# Swapping side chains on a minibinder for a Caulobacterales protein

The target is a cytoplasmic protein from Caulobacterales, possibly just one domain of it: MTTPAWTVRSLKTALGDGFSDAMTARVVEGADPILLVTMHDHGDLEIYVSVSDQQIAASTLLWPVDEQKDRHAFNEFLLKAQKLVPLSNFGISAVGDRDYYELFGELATTSSLDDILIELRALAENAIEAASDLRSSFTPAA

The starting design is a 74-residue helical minibinder: QESAKERLDREFERMARKVYGKDPAYEAELIRTFKTLSEEEAEIVLQFRFKRLEKFGAEDEELADYIERKRRRQ

Folding the sequences together gives this model.
Amino acid sequence: MTTPAWTVRSLKTALGDGFSDAMTARVVEGADPILLVTMHDHGDLEIYVSVSDQQIAASTLLWPVDEQKDRHAFNEFLLKAQKLVPLSNFGISAVGDRDYYELFGELATTSSLDDILIELRALAENAIEAASDLRSSFTPAA
Amino acid sequence: QESAKERLDREFERMARKVYGKDPAYEAELIRTFKTLSEEEAEIVLQFRFKRLEKFGAEDEELADYIERKRRRQ
């Protein structure tokens, strides 16, 4: 394999060059640094990107789980339906003392920049549609 | 007589064949997944996802190619 693996910093640099109209990225420092990507063509949606040895994970938060009525039925629906959402999957992520529904995608650290851009754009589009249509439309039976 | 869910399944099958007919394995997977849904769940999916599936399959060949490559890796 001759393709170098991405790091948080190399990905930040690559996203900064020539894509600043569509998105910007900054490193959020810590014990395990992450990349915060702001999608300017998608309402300044924030995507959190982590890079491990073998995997890039991109995630964006949707809405708090504690605001969802009939969450057992809703969660089962999400688990059943998520294959119908291209390139993205639903999950639950803890932020502080609250759980949030999230949408996330995963790529190998050797993925091309073009594939990473496709994943980020798809994630942002899917997240906007989920927050707009799915959050307000689900009304489970008793 | 055809139930409401059977009508929704047929509508989804028509869209999936139109958009993903060139990838029969993926088309079949989408149809199988959709058929597991209740009537209410299927209505939600058709109202919010129909346009996205058409977009990924018909309007943006780069995204469709990427989806196929990612599915092969999985």

The site is mostly helical. One target helix presents Phe77, Lys80, Lys83 and Leu84, and leads into a hydrophobic loop of Val85, Pro86 and Leu87. Another runs alongside, mixing nonpolar residues such as Ile118 and Ala122 with the acids Asp115, Glu119, Glu125 and Glu129. The binder covers this surface with its second, third and fourth helices. Every target residue discussed here is numbered 77 or higher, and all lower numbers belong to the binder.

All structures and effects come from computational prediction, and none has been confirmed by experiment. Each candidate is built from and compared with the reference, the best design up to that point.

1. Arg49Asn, in helix 3, is predicted to be advantageous and becomes the reference. The arginine's salt bridge with target Glu129 goes, and the asparagine only grazes Leu84 and Pro86. Nearby, binder Phe34 gains contact with Leu84 and Phe48 with Val85, although Leu53 and Phe56 leave Pro86. A shorter side chain may let the binder settle differently against the hydrophobic loop.

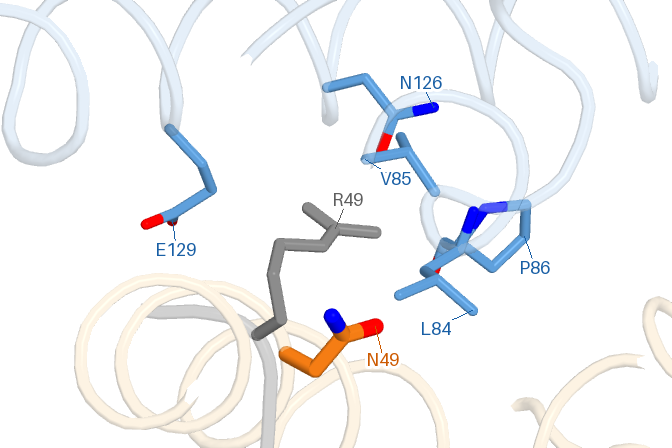
Arg49Asn near Leu84, Pro86 and Glu129, with the old side chain in gray, the new one in orange and target residues in blue. The close-ups each come from a single predicted structure, whose polar contacts are dashed; the text follows the consensus of the predictions, so the two can differ.

2. Leu30Arg/Phe48Tyr is inferior by the score, and the model cannot place this binder reliably. In the reference, Leu30 in helix 2 rests on target Lys83 and Leu84, while Phe48 in helix 3 lies against Val85, Glu129, Ala130 and Leu134. A positive charge beside Lys83 or a hydroxyl among nonpolar groups could each be costly, but the pairing hides which matters.

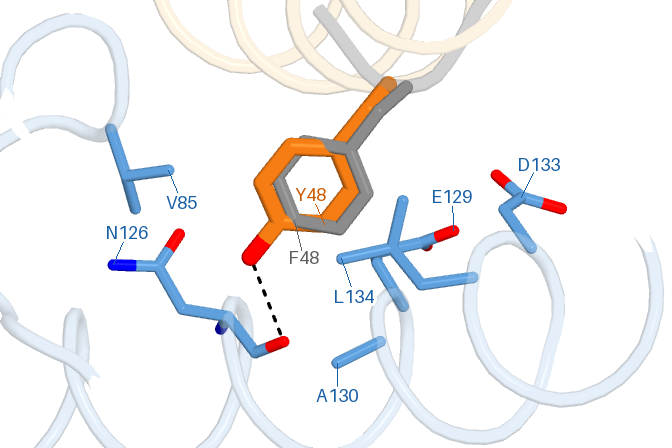
Phe48Tyr among target Val85, Glu129, Ala130 and Leu134.

3. Arg69Met, in helix 4, is predicted to be damaging. The arginine forms a salt bridge with target Asp115, and with methionine the docking becomes uncertain. Methionine is long and flexible too, but neutral, which suggests that the charge is what counts.

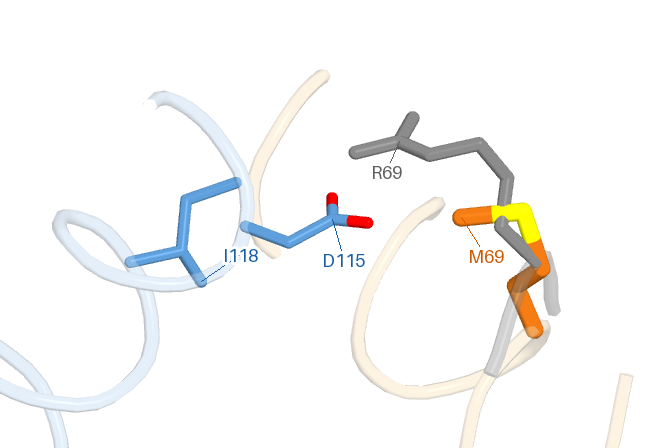
Arg69Met beside target Asp115 and Ile118.

4. Glu41Arg is far inferior by the score. This helix 3 glutamate lies against target Phe77 and pairs with Lys80, whereas the arginine candidate finds no dependable binding position. Reversing the charge removes that salt bridge and may add repulsion from the lysine.

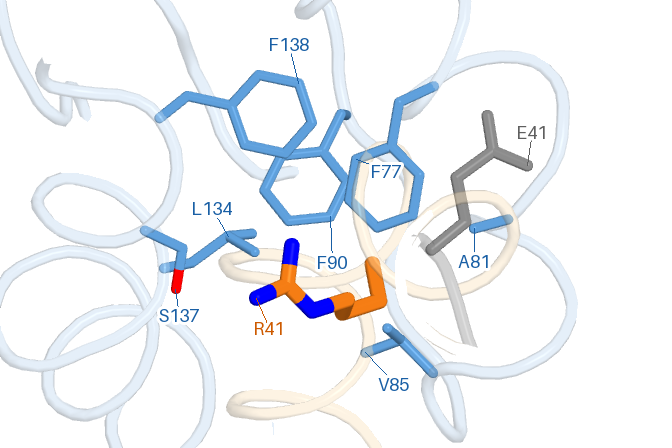
Glu41Arg laid onto the earlier design's pose, near target Phe77, Ala81 and Leu134.

5. Glu29Asp, in helix 2, comes out superior by the score and is carried forward. Both acids form a salt bridge with target Lys83, but with aspartate present, binder Thr33 also hydrogen bonds to that lysine. The shorter acid may hold Lys83 where both partners can reach it.

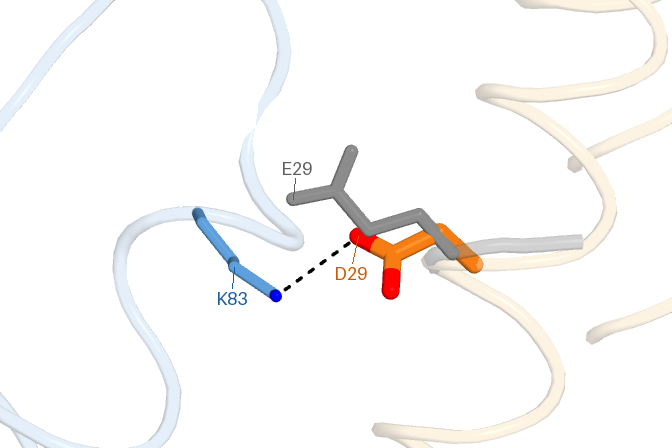
Glu29Asp next to target Lys83.

6. Ile44Ala is predicted to be damaging. The helix 3 isoleucine sits against target Phe77 and Phe138, while alanine only just reaches Phe77 and Leu134. Elsewhere, binder Asn49 gains a hydrogen bond to the Leu84 backbone and Glu62 loses a salt bridge with Arg121. The likeliest cost is the hydrophobic surface left uncovered.

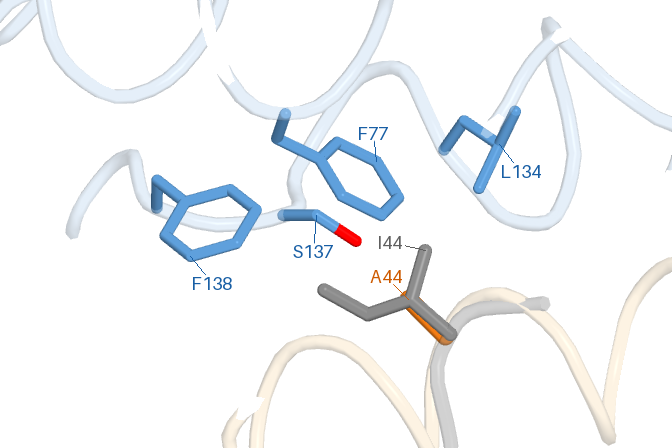
Ile44Ala facing target Phe77, Leu134 and Phe138.

7. With Tyr66Arg, in helix 4, the candidate is greatly inferior by the score. Tyrosine contacts target Leu87, Asp115, Ile118 and Glu119, and hydrogen bonds to the last of these. Arginine might seem suited to the acids, yet it yields no trustworthy arrangement of the complex. This mixed patch appears to need a ring for packing as well as a polar tip.

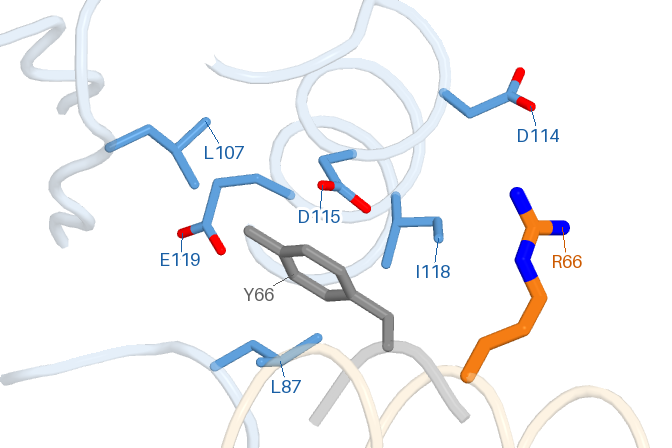
Tyr66Arg among target Leu87, Asp115, Ile118 and Glu119.

8. Arg52Ile/Glu62Lys is predicted to be strongly advantageous, and the reference takes on both swaps. In helix 3, Arg52 touches target Pro86 and pairs with Glu125; isoleucine gives up the salt bridge but nestles against Pro86, Ala122, Glu125 and Asn126. In helix 4, Glu62 contacts Ile118 and pairs with Arg121, while lysine merely brushes Ile118. Binder Asn49 also gains contact with Pro86 and a hydrogen bond to the Leu84 backbone. Closer packing around the loop is a plausible explanation, though neither swap can be credited alone.

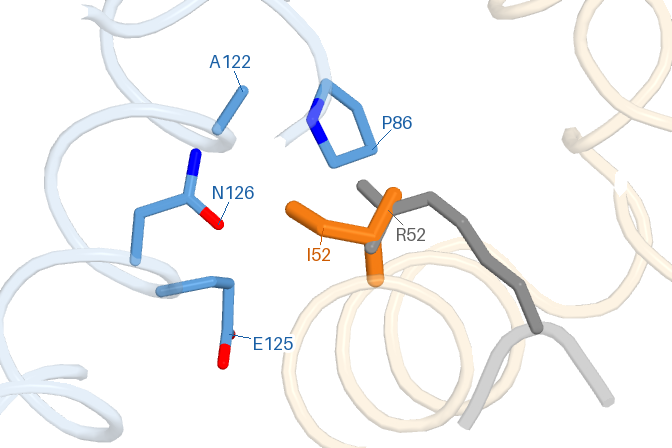
Arg52Ile by target Pro86, Ala122, Glu125 and Asn126, with the old binder laid onto the new pose.

9. Tyr66Arg, now on the updated reference, is predicted to be severely damaging. The tyrosine's packing and its hydrogen bond to target Glu119 vanish, and the arginine finds no lasting partner. The whole binder shifts, separating Thr33's hydrogen bond from Lys83, Ile44 from Phe77 and Phe48 from Asn126. Tyr66 seems to help position even distant parts of the interface.

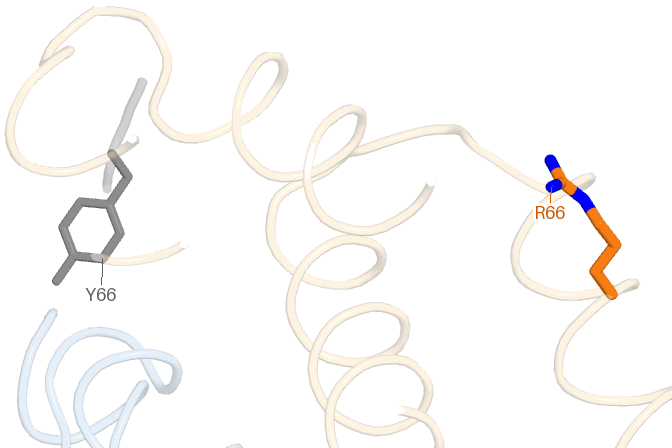
Tyr66Arg with the old binder laid onto the new pose and no target residue close enough to be drawn.

10. Leu63Phe, in helix 4, is far inferior by the score. Leucine makes only glancing contact with target Leu87 and Ile118, and phenylalanine presses against Pro86 and Leu87. However, binder Asn49 loses Pro86, Ile52 loses Ala122 and Phe56 loses Ile118. The ring may act as a wedge, and a new salt bridge from binder Lys51 to Asp133 does not compensate.

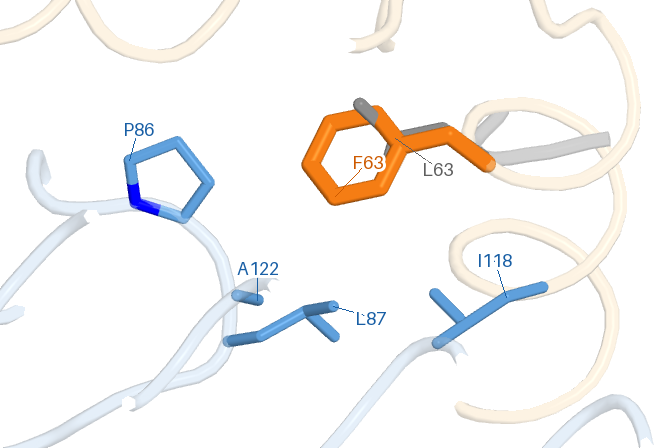
Leu63Phe near target Pro86, Leu87 and Ile118.

11. Glu40Gln is predicted to be tolerated, with essentially no change, so the reference stays. The glutamate in helix 3 has no consistent partner. Glutamine touches target Thr139 and hydrogen bonds to its backbone and that of Ser137. These bonds lie near the end of the target chain, where exposure to water may make them worth little.

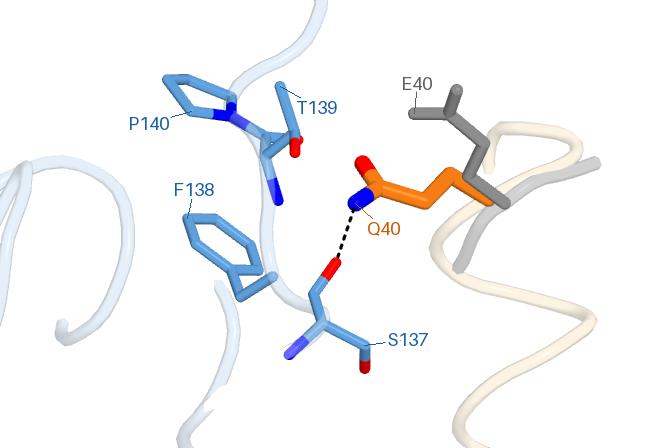
Glu40Gln beside target Ser137 and Thr139.

12. Thr33Ala, in helix 2, scores about level with the reference and is not kept. Threonine lies on target Lys83 and Leu84 and hydrogen bonds to the lysine, while alanine hardly reaches either. Binder Asp29 loses its salt bridge with Lys83 too. The contacts do not explain the lack of a penalty, and they caution against crediting Glu29Asp's gain to the Thr33 hydrogen bond.

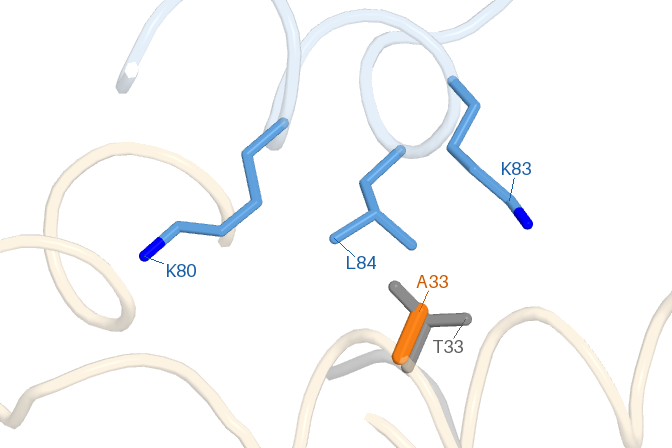
Thr33Ala near target Lys80, Lys83 and Leu84.

13. For Glu41Ala, the prediction is heavily damaging. Alanine cannot reproduce the glutamate's salt bridge with target Lys80 and offers little to Phe77, and the binder's placement becomes unreliable. Since alanine adds neither bulk nor charge, losing the glutamate appears to be harmful in itself.

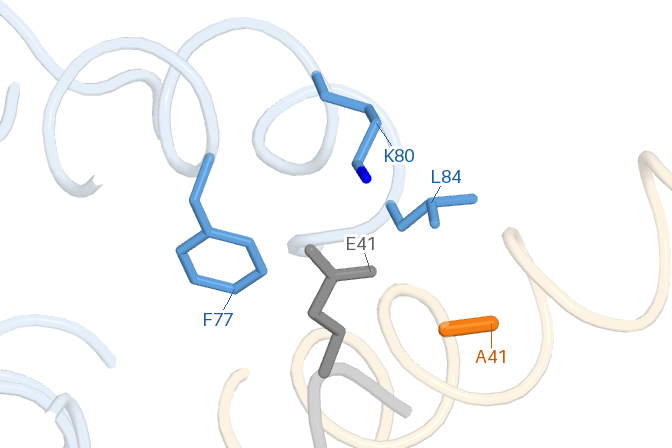
Glu41Ala laid onto the earlier design's pose, by target Phe77, Lys80 and Leu84.

14. Glu41Tyr is inferior by a wide margin. A ring could in principle pack on target Phe77, but it cannot form the salt bridge with Lys80, and no convincing complex emerges. Positive, small and aromatic replacements all fare badly here, pointing to the acid as the missing ingredient.

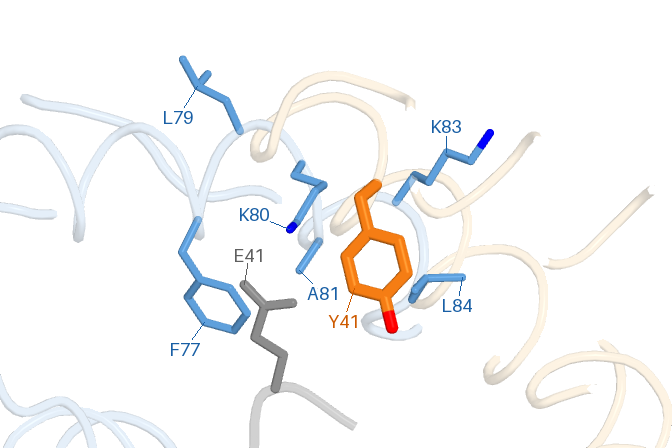
Glu41Tyr laid onto the earlier design's pose, near target Phe77, Lys80 and Ala81.

15. Tyr20Glu, in helix 1, is predicted to be very damaging. The tyrosine only skims target Leu84, Val85 and Pro86, yet replacing it leaves the docking in doubt. Such light contact does not explain so large a loss. A charge may be unwelcome beside these nonpolar residues, or the ring may support the binder's own fold.

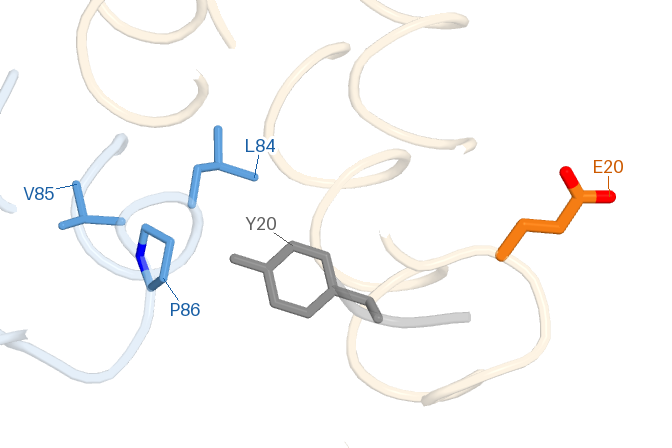
Tyr20Glu laid onto the earlier design's pose, near target Leu84, Val85 and Pro86.

16. Thr36Ala/Tyr66Arg falls far below the reference by the score. Position 36, in helix 2, has no stable target contact with either residue. Arg66 touches target Ile118 and pairs with Asp114, but it sits near the positive Arg121 and loses the tyrosine's contacts with Leu87, Asp115 and Glu119. Tyr66Arg alone is strongly damaging on this same reference, so it is probably responsible.

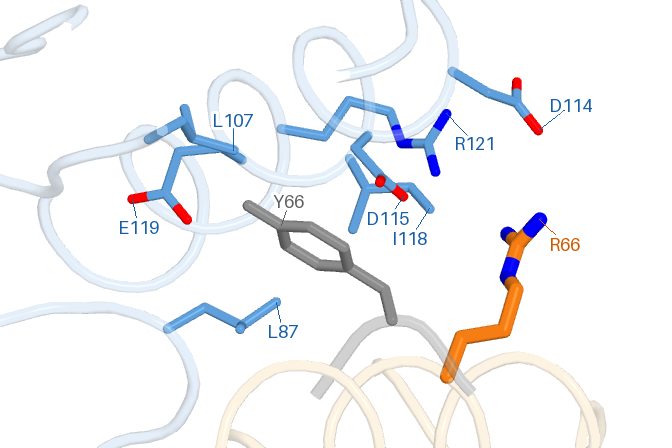
Tyr66Arg among target Asp114, Ile118, Glu119 and Arg121.

17. Ile67Tyr, in helix 4, is predicted to be sharply damaging. Isoleucine rests on target Leu87, and tyrosine extends to Pro86 as well, with binder Phe56 also gaining both. Meanwhile, binder Asn49 leaves Pro86, Ile52 leaves Ala122 and Lys55 leaves Glu125. As with Leu63Phe, extra bulk against the loop seems to dislodge helix 3.

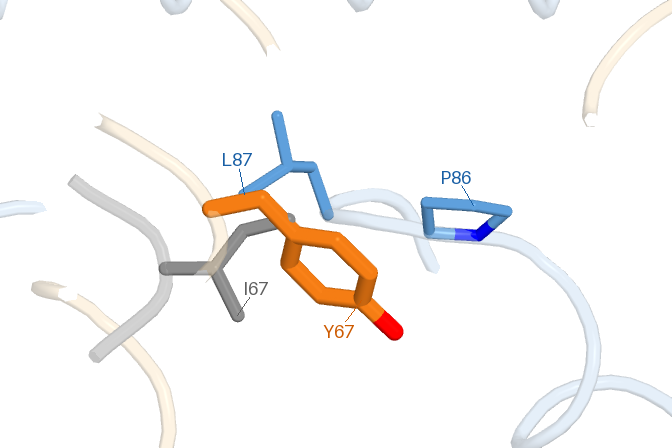
Ile67Tyr against target Pro86 and Leu87.

18. Leu30Tyr is much inferior by the score. Tyrosine keeps the leucine's packing on target Lys83 and Leu84 and adds a hydrogen bond to the Lys83 backbone. Farther off, binder Lys55 gains a salt bridge with Glu125, but Glu59 loses one with Arg121 and Phe48 parts from Asn126. A larger, more polar residue here may tilt the binder, which could also apply to the earlier arginine.

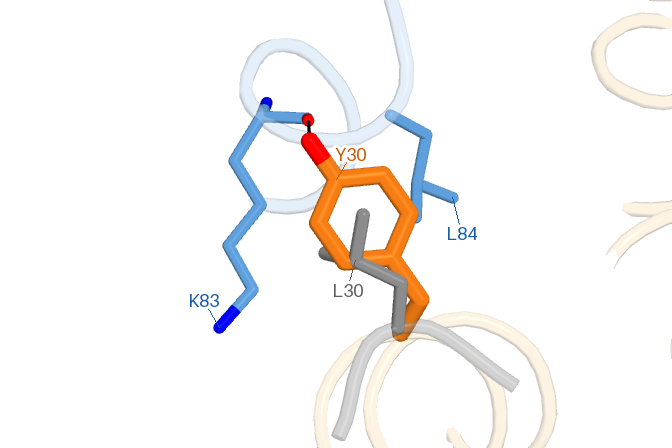
Leu30Tyr beside target Lys83 and Leu84.

The best design overall is candidate 8, which carries Glu29Asp/Arg49Asn/Arg52Ile/Glu62Lys. It is far superior to the start by the score, and its interface is predicted with confidence.

Its sequence is: QESAKERLDREFERMARKVYGKDPAYEADLIRTFKTLSEEEAEIVLQFNFKILEKFGAEDEKLADYIERKRRRQ

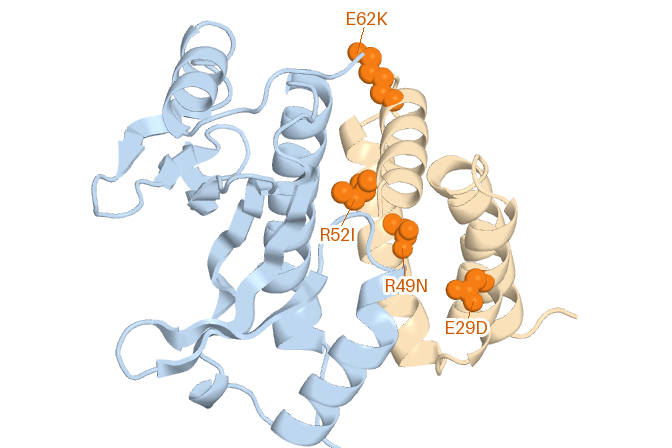
The whole final complex, with the target in pale blue, the binder in pale orange and the side chains that differ from the start as orange spheres.

For this target, the predictions favor a close fit around the Leu84 to Leu87 loop. That means aliphatic residues at binder positions 30, 63 and 67, a short polar asparagine at 49 that can reach the target backbone, and the tyrosine retained at 20. Isoleucine at 52 fits against Pro86 and Ala122, though its support comes only in combination with Lys62. Toward Phe77 and Leu134, the modelled interface prefers a substantial hydrophobic residue at 44, with Phe48 packed next to it.

Around that core, the predictions favor an acid at 41 for target Lys80, tyrosine at 66 for Leu87, Ile118 and Glu119, arginine at 69 for Asp115, and aspartate over glutamate at 29 for Lys83. Positions 33 and 40 look more forgiving. The changes to avoid are removing the acid at 41, putting a charge at 20 or 66, and forcing aromatic rings into 30, 63 or 67, where added local contacts come at the expense of the modelled fit elsewhere.